# Nanobody design against a DPANN SH3 domain-containing protein

The target is an SH3 domain-containing protein from the DPANN group of archaea, possibly just one domain of it.

Target sequence: MKLREIVLGESDERKRETILNYTGRQVILKDEHYEWCHGTLQGEEEGYMDSYMLKIEDAIRERRLYYHDLQQLLIIRSK

Starting nanobody (VHH): EVQLVESGGGLVQAGGFLRLSCELRGSTLSTYLVAWFRQAPGKEREFVAGMFLGIPFSEFVKGRFTISRDNAKSTVYLQMSSLKPEDTAIYFCARADKVRDTDDISIYQYWGRGTQVTVSS

Structure prediction before any mutation:
Amino acid sequence: MKLREIVLGESDERKRETILNYTGRQVILKDEHYEWCHGTLQGEEEGYMDSYMLKIEDAIRERRLYYHDLQQLLIIRSK
Amino acid sequence: EVQLVESGGGLVQAGGFLRLSCELRGSTLSTYLVAWFRQAPGKEREFVAGMFLGIPFSEFVKGRFTISRDNAKSTVYLQMSSLKPEDTAIYFCARADKVRDTDDISIYQYWGRGTQVTVSS
């Protein structure tokens, strides 16, 4: 199992594209408001194209995060 | 000043067990990536296992090695089982402050002196 950085584009649209490609994956990410969050990407809520949901491991609730705030994305890979 | 101190290496017969320890002096484990690398004679230093945010990462050992941590002691452990002669190497502990690919040796800024592991047939 490896941790691999996914290089982010600078625009919100590029970040959105990247995040959506990894829907369902376990990730570790950093944004402007949270230094390191570990969870599973859940995709977008219908009608909300500026944000995405992250299910925090061992948490009851999903967390809403915004593409504008995303600074770093790391994926957890089997190989 | 941060210092990484490895211990627990030695001579062991094939099939044996060892537990390596890496103590971080002058720092907590907190949000740092701490990893074990090894270097066999005539070979390049290679990633073995790492720990970030309590999450273990490993390569090339097919589940024979388990990485763990004790935050109160600022210590990371490498439990090695079913040891083979090809595991013979100097084992180094390292810490990365800027986290990227865990097996990218260039991100690790702090290194211990290493501890020798020798596995006899």

The site lies on the target's strands: M1 to E5, I28, W36, H38, Q72, L74 and I76. Numbering is sequential along each chain, with no antibody scheme. All structures and binding outcomes here are computed, not measured. Mutations are in the nanobody, and each mutant is built from and compared with the template, the best design so far.

## F52L + F57L

In CDR2, F52 rests against target L3, I28 and W36, and F57 against M1, K2, L3 and I76. The predicted affinity conferred by the two leucines trails the template's by far. No reliable pose emerges. Shrinking both rings may leave the hydrophobic surface underfilled.

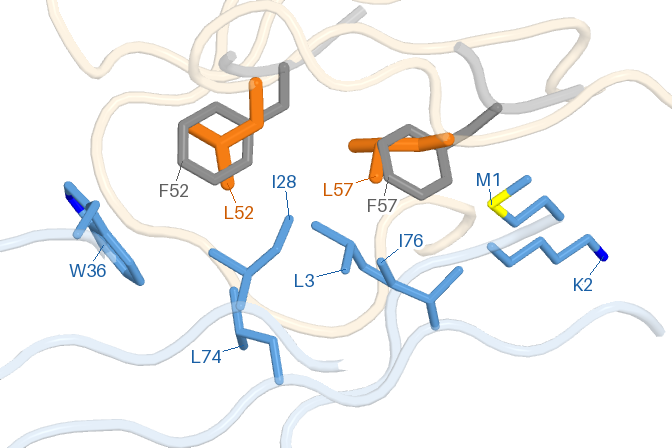
F52L + F57L near target L3, I28, W36 and I76, with old side chains gray, new ones orange and target residues blue. The close-ups each come from a single predicted structure, whose polar contacts are dashed; the discussion ignores those that don't recur across predictions.

## I55V + F57Y + T102S

I55 in CDR2 touches target I28 and H38, F57 reaches I76, and T102 in CDR3 hydrogen-bonds to L3's backbone. The change seems to hurt predicted binding. S102 keeps those bonds, but V55 loses I28 and Y57 loses I76, so thinner hydrophobic contact is the likely cost.

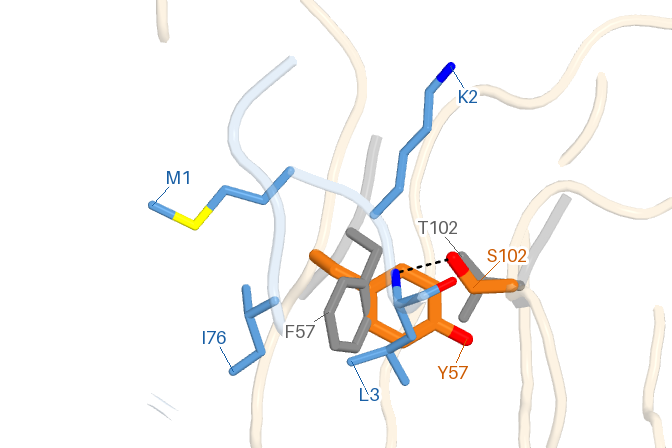
F57Y and T102S beside target M1, K2, L3 and I76.

## I55M + F57V + D103L

I55 and F57 supply nonpolar contacts, while D103 in CDR3 forms a salt bridge with target K2. Given these mutations, binding is expected to fall far short of the template's. The pose is uncertain, but leucine cannot pair with a charge, and valine offers much less surface than phenylalanine.

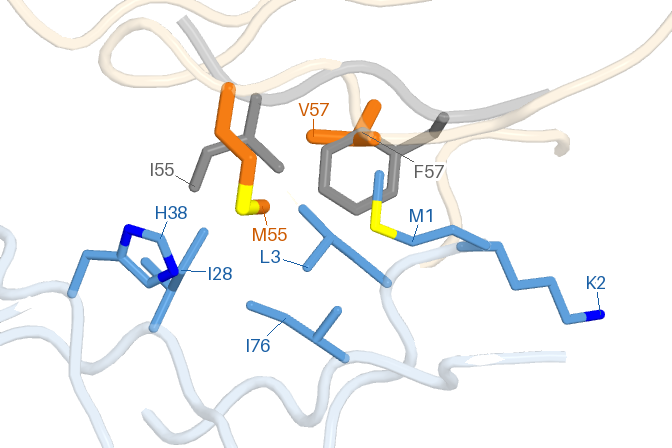
I55M and F57V near target L3, I28, H38 and I76.

## I55F + T102I

I55 lies against target I28 and H38, and T102 runs alongside L3. Predicted binding decreases, and the model cannot place the mutant reliably. The ring may crowd its neighbours, or the missing hydroxyl at 102 may matter.

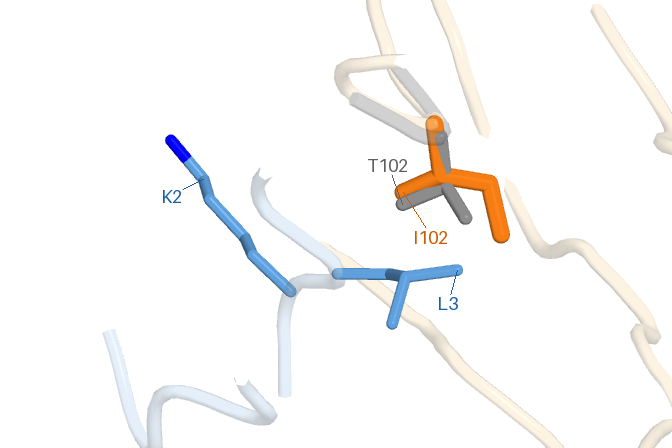
T102I beside target K2 and L3.

## S58N + R100T + T102V

S58 in CDR2 pairs backbone to backbone with target M1, R100 in CDR3 touches E5, and T102 bonds to L3. The mutant's modelled affinity trails the template's. T100 still meets E5, but N58 only grazes M1, and V102 touches L3 without hydrogen bonds. Nanobody E59 trades its K2 salt bridge for a bond to M1, while F52 loses L3 and F57 loses I76. Valine's lack of a hydroxyl may loosen the strand pairing.

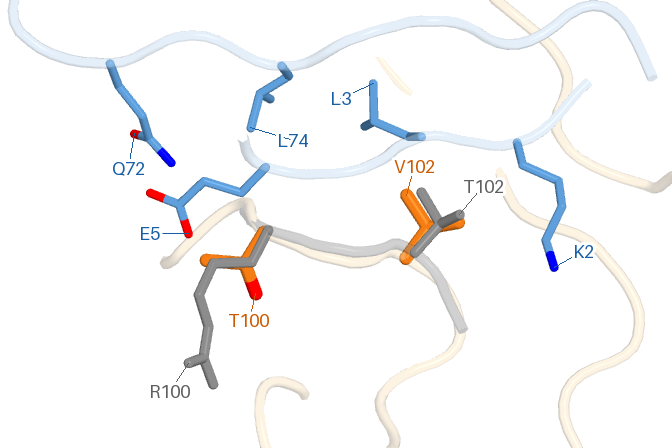
R100T and T102V near target K2, L3, E5 and Q72.

## S58N + R100K

S58 bonds to target M1, and R100 leans on E5. This pair seems to do essentially nothing to predicted binding. Both contacts persist, probably because one uses backbone atoms and lysine resembles arginine. S58N alone therefore seems an unlikely cause of the previous drop.

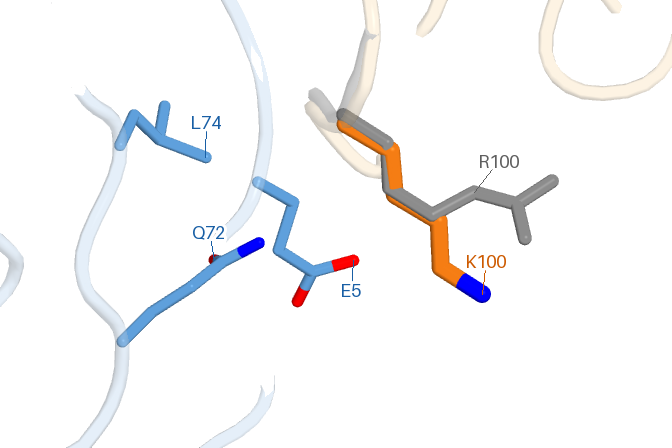
R100K near target E5, Q72 and L74.

## I55W + E59F + D101Q

I55 touches target I28 and H38. E59 in CDR2 forms a salt bridge with K2, and D101 in CDR3 forms one with R4 while bonding to E5's backbone. The mutant is expected to bind less well than the template. Its pose is unresolved; removing acids opposite basic residues and adding a bulky tryptophan could both contribute.

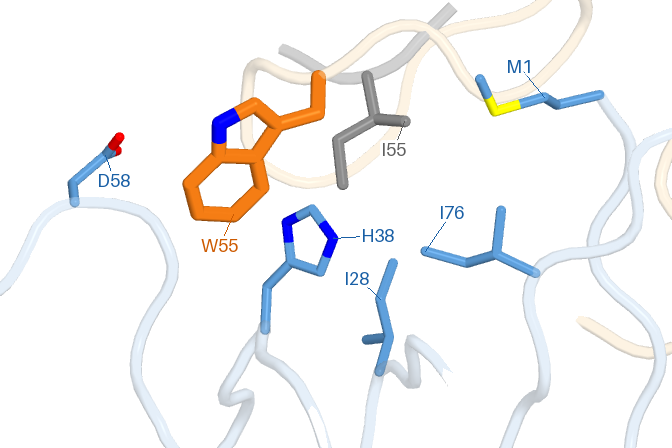
I55W near target M1, I28, H38 and I76.

## F52L + R100E

F52 covers target L3, I28 and W36, and R100 adjoins E5. Computed binding drops sharply, with no dependable pose. Losing the ring may leave a gap, and E100 may repel E5.

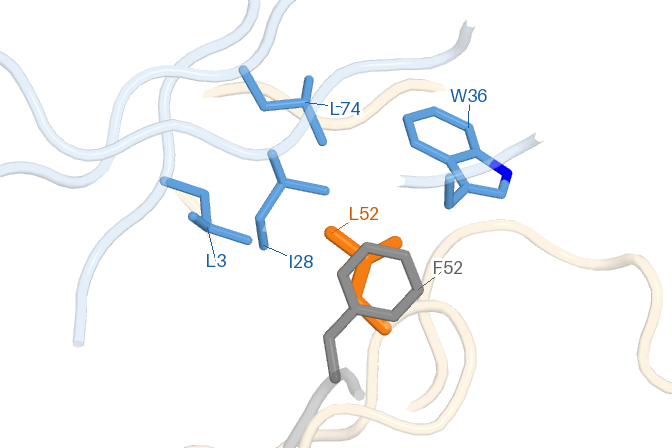
F52L facing target L3, I28, W36 and L74.

## F52L + L53F + F57Y

F52 and its CDR2 neighbour L53 share target I28 and W36, while F57 spans M1 to L3 and I76. Predicted affinity lands far below the template's, and placement is uncertain. Every mutant carrying F52L fares this poorly, suggesting that the ring matters, although the mutation is never tested alone.

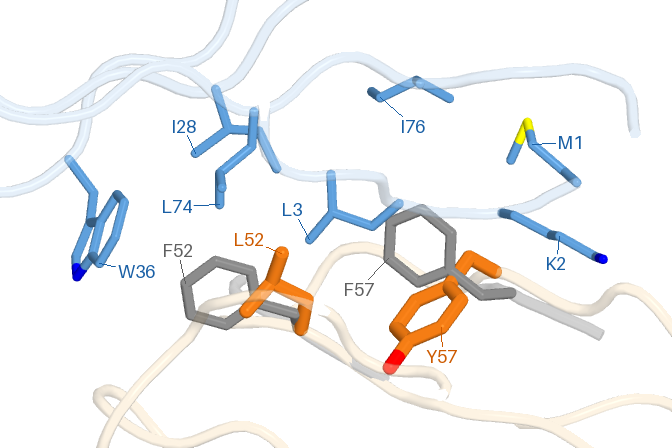
F52L and F57Y, overlaid on the template's pose, near target L3, I28, W36 and I76.

## L53Y + I55L + D101Y

L53 and I55 cover target I28, W36 and H38, and D101 pairs with R4. The change seems to hurt predicted binding badly. Without a trustworthy pose, reshaped hydrophobic contacts and the lost charge pair are only candidate explanations.

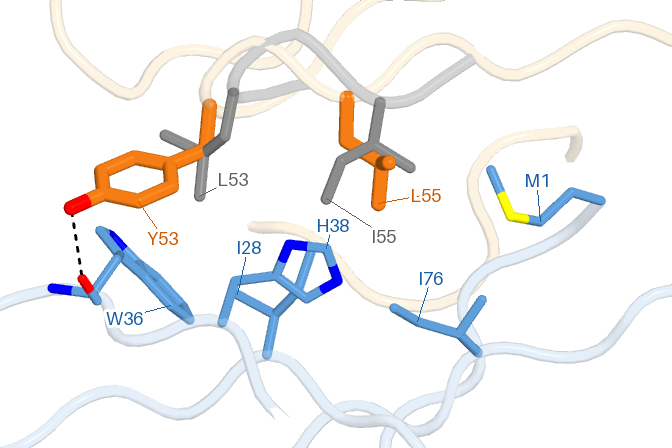
L53Y and I55L near target I28, W36 and H38.

## L53V + P56L + S58Y

In CDR2, L53 meets target I28 and W36, P56 brushes M1, and S58 bonds to M1's backbone. This mutant is expected to fall short of the template. No clear pose forms. Valine has less reach, and replacing proline may relax the loop's shape.

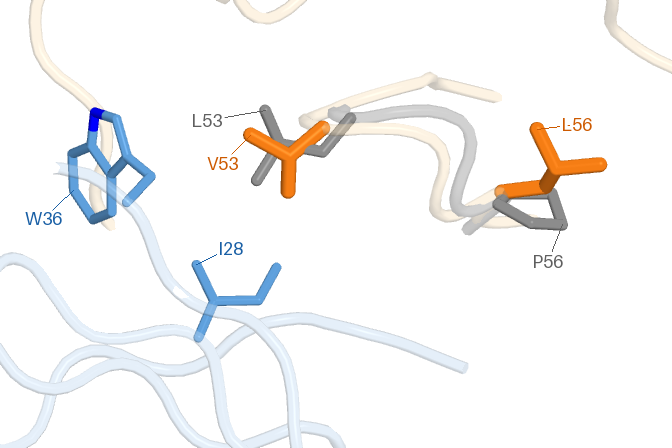
L53V and P56L near target I28 and W36.

## F57L + T102D

F57 contacts target M1, K2, L3 and I76, and T102 pairs with L3's backbone. Predicted binding increases, and this mutant becomes the template. L57 touches only L3. D102 loses the backbone-to-backbone bond, but still hydrogen-bonds to L3 and now touches K2. An acid beside that lysine may help, though neither mutation is isolated. Position 57 evidently can do without a ring.

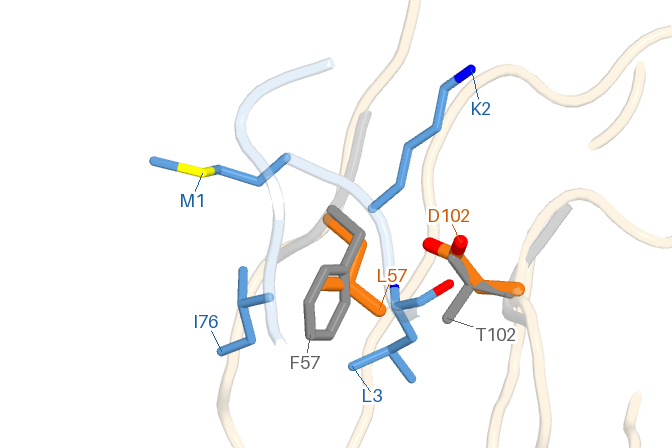
F57L + T102D beside target M1, K2, L3 and I76.

## S58Q + D102S + I105T

S58 bonds to target M1, D102 touches K2 and L3, and I105 in CDR3 has no lasting target contact. The predicted affinity conferred by these mutations far exceeds the template's, so all three are carried forward.

Q58 keeps the M1 bond, S102 restores backbone pairing with L3, and T105 stays off the target. Nanobody L33 now reaches L3, framework F47 reaches K2, and L57 reaches I76, while E59 lets go of K2. A small serine may let the surfaces settle closer, but it also appeared in an earlier unsuccessful mutant, so the credit belongs to the combination.

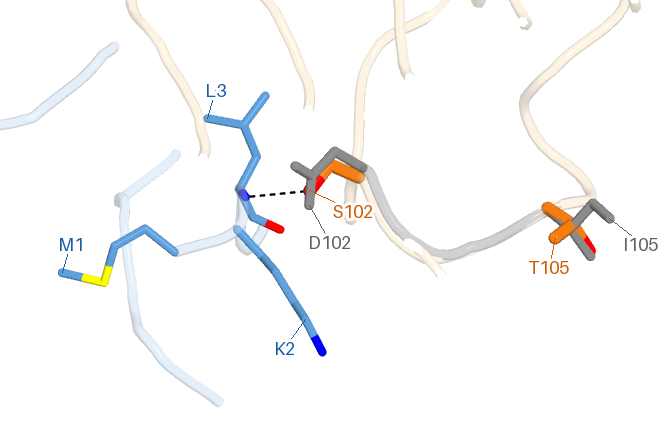
D102S and I105T with target M1, K2 and L3.

## I55N + Q58Y

I55 rests on target I28 and H38, and Q58 pairs with M1. The change seems to weaken modelled binding greatly. N55 hydrogen-bonds to H38 and touches I76 but leaves I28, while Y58 keeps the backbone bond. Nanobody E59 returns to its K2 salt bridge, and both it and F60 lose their M1 contacts. The new polar interactions apparently cannot replace the nonpolar fit.

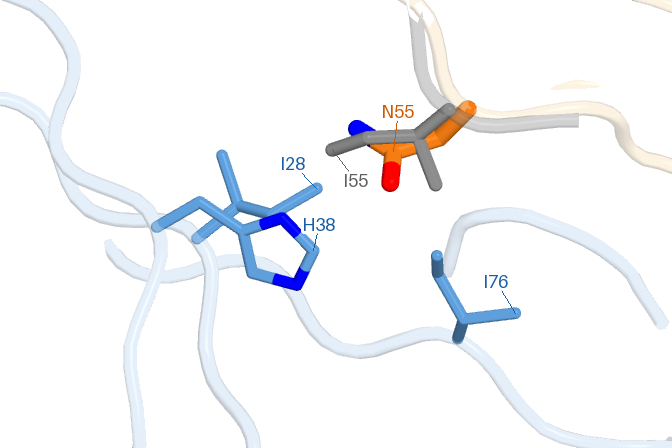
I55N near target I28, H38 and I76.

## Q58T + S102T

Q58 and S102 pair with the backbones of target M1 and L3, respectively. Given two threonines, binding is expected to fall well short of the template's. The hydrogen bonds survive, and nanobody V99 gains L74, but the L33–L3, F47–K2 and L57–I76 contacts disappear. Branching close to the backbone at either position may prevent the closer fit.

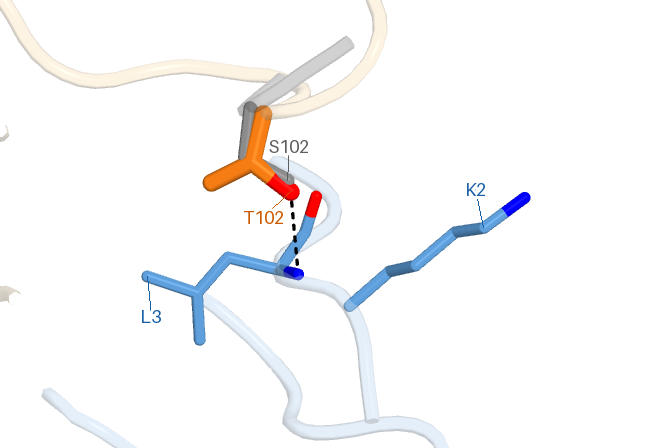
S102T beside target K2 and L3.

## T31S + L57S + D103E

T31 in CDR1 touches target W36, L57 meets L3 and I76, and D103 forms salt bridges with K2 and R4. Predicted binding decreases steeply. S31 hardly reaches W36, E103 keeps K2 but loses R4, and S57 turns to bond with M1. Nanobody G50, F52 and I55 also engage M1, while Q58 and E59 lose their bonds to it and L33 loses L3. Lost hydrophobic cover and poorer charge pairing probably both contribute.

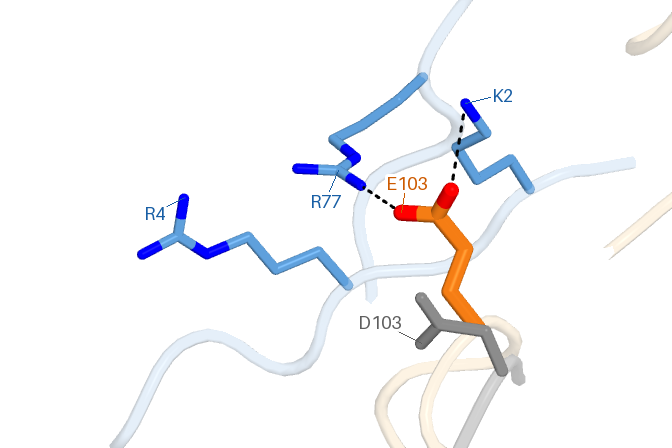
D103E near target K2, R4 and R77.

## The final design

The best design overall is the start with F57L + S58Q + T102S + I105T. It has a confidently modelled interface and is predicted to bind far better than the start.

Final sequence: EVQLVESGGGLVQAGGFLRLSCELRGSTLSTYLVAWFRQAPGKEREFVAGMFLGIPLQEFVKGRFTISRDNAKSTVYLQMSSLKPEDTAIYFCARADKVRDSDDTSIYQYWGRGTQVTVSS

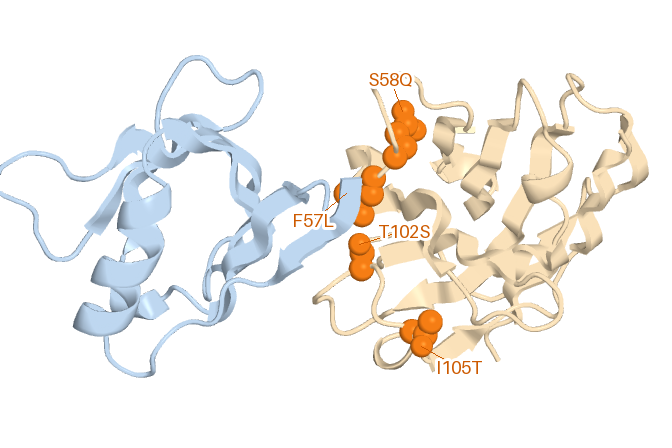
The whole final complex, with the target pale blue, the nanobody pale orange and side chains that differ from the start as orange spheres.

## What this target wants

The predictions favor hydrophobic cover over target L3, I28, W36 and I76, supplied by nanobody F52, L53, I55 and L57, with help from T31 and L33. They also favor backbone pairing with the target's first strand: position 58 with M1 and 102 with L3. Glutamine and serine work best there among the combinations tried.

Aspartates at 101 and 103 suit the basic K2 and R4, with D103 bridging both. Position 100 tolerates lysine as well as arginine, and the salt bridge from E59 to K2 appears dispensable.

The predictions disfavor leucine at 52, every tested replacement of L53 or I55, valine or serine at 57, nonpolar residues at 102, and threonines at 58 and 102 together. Every mutant changes several positions, so these single-residue preferences remain inferences.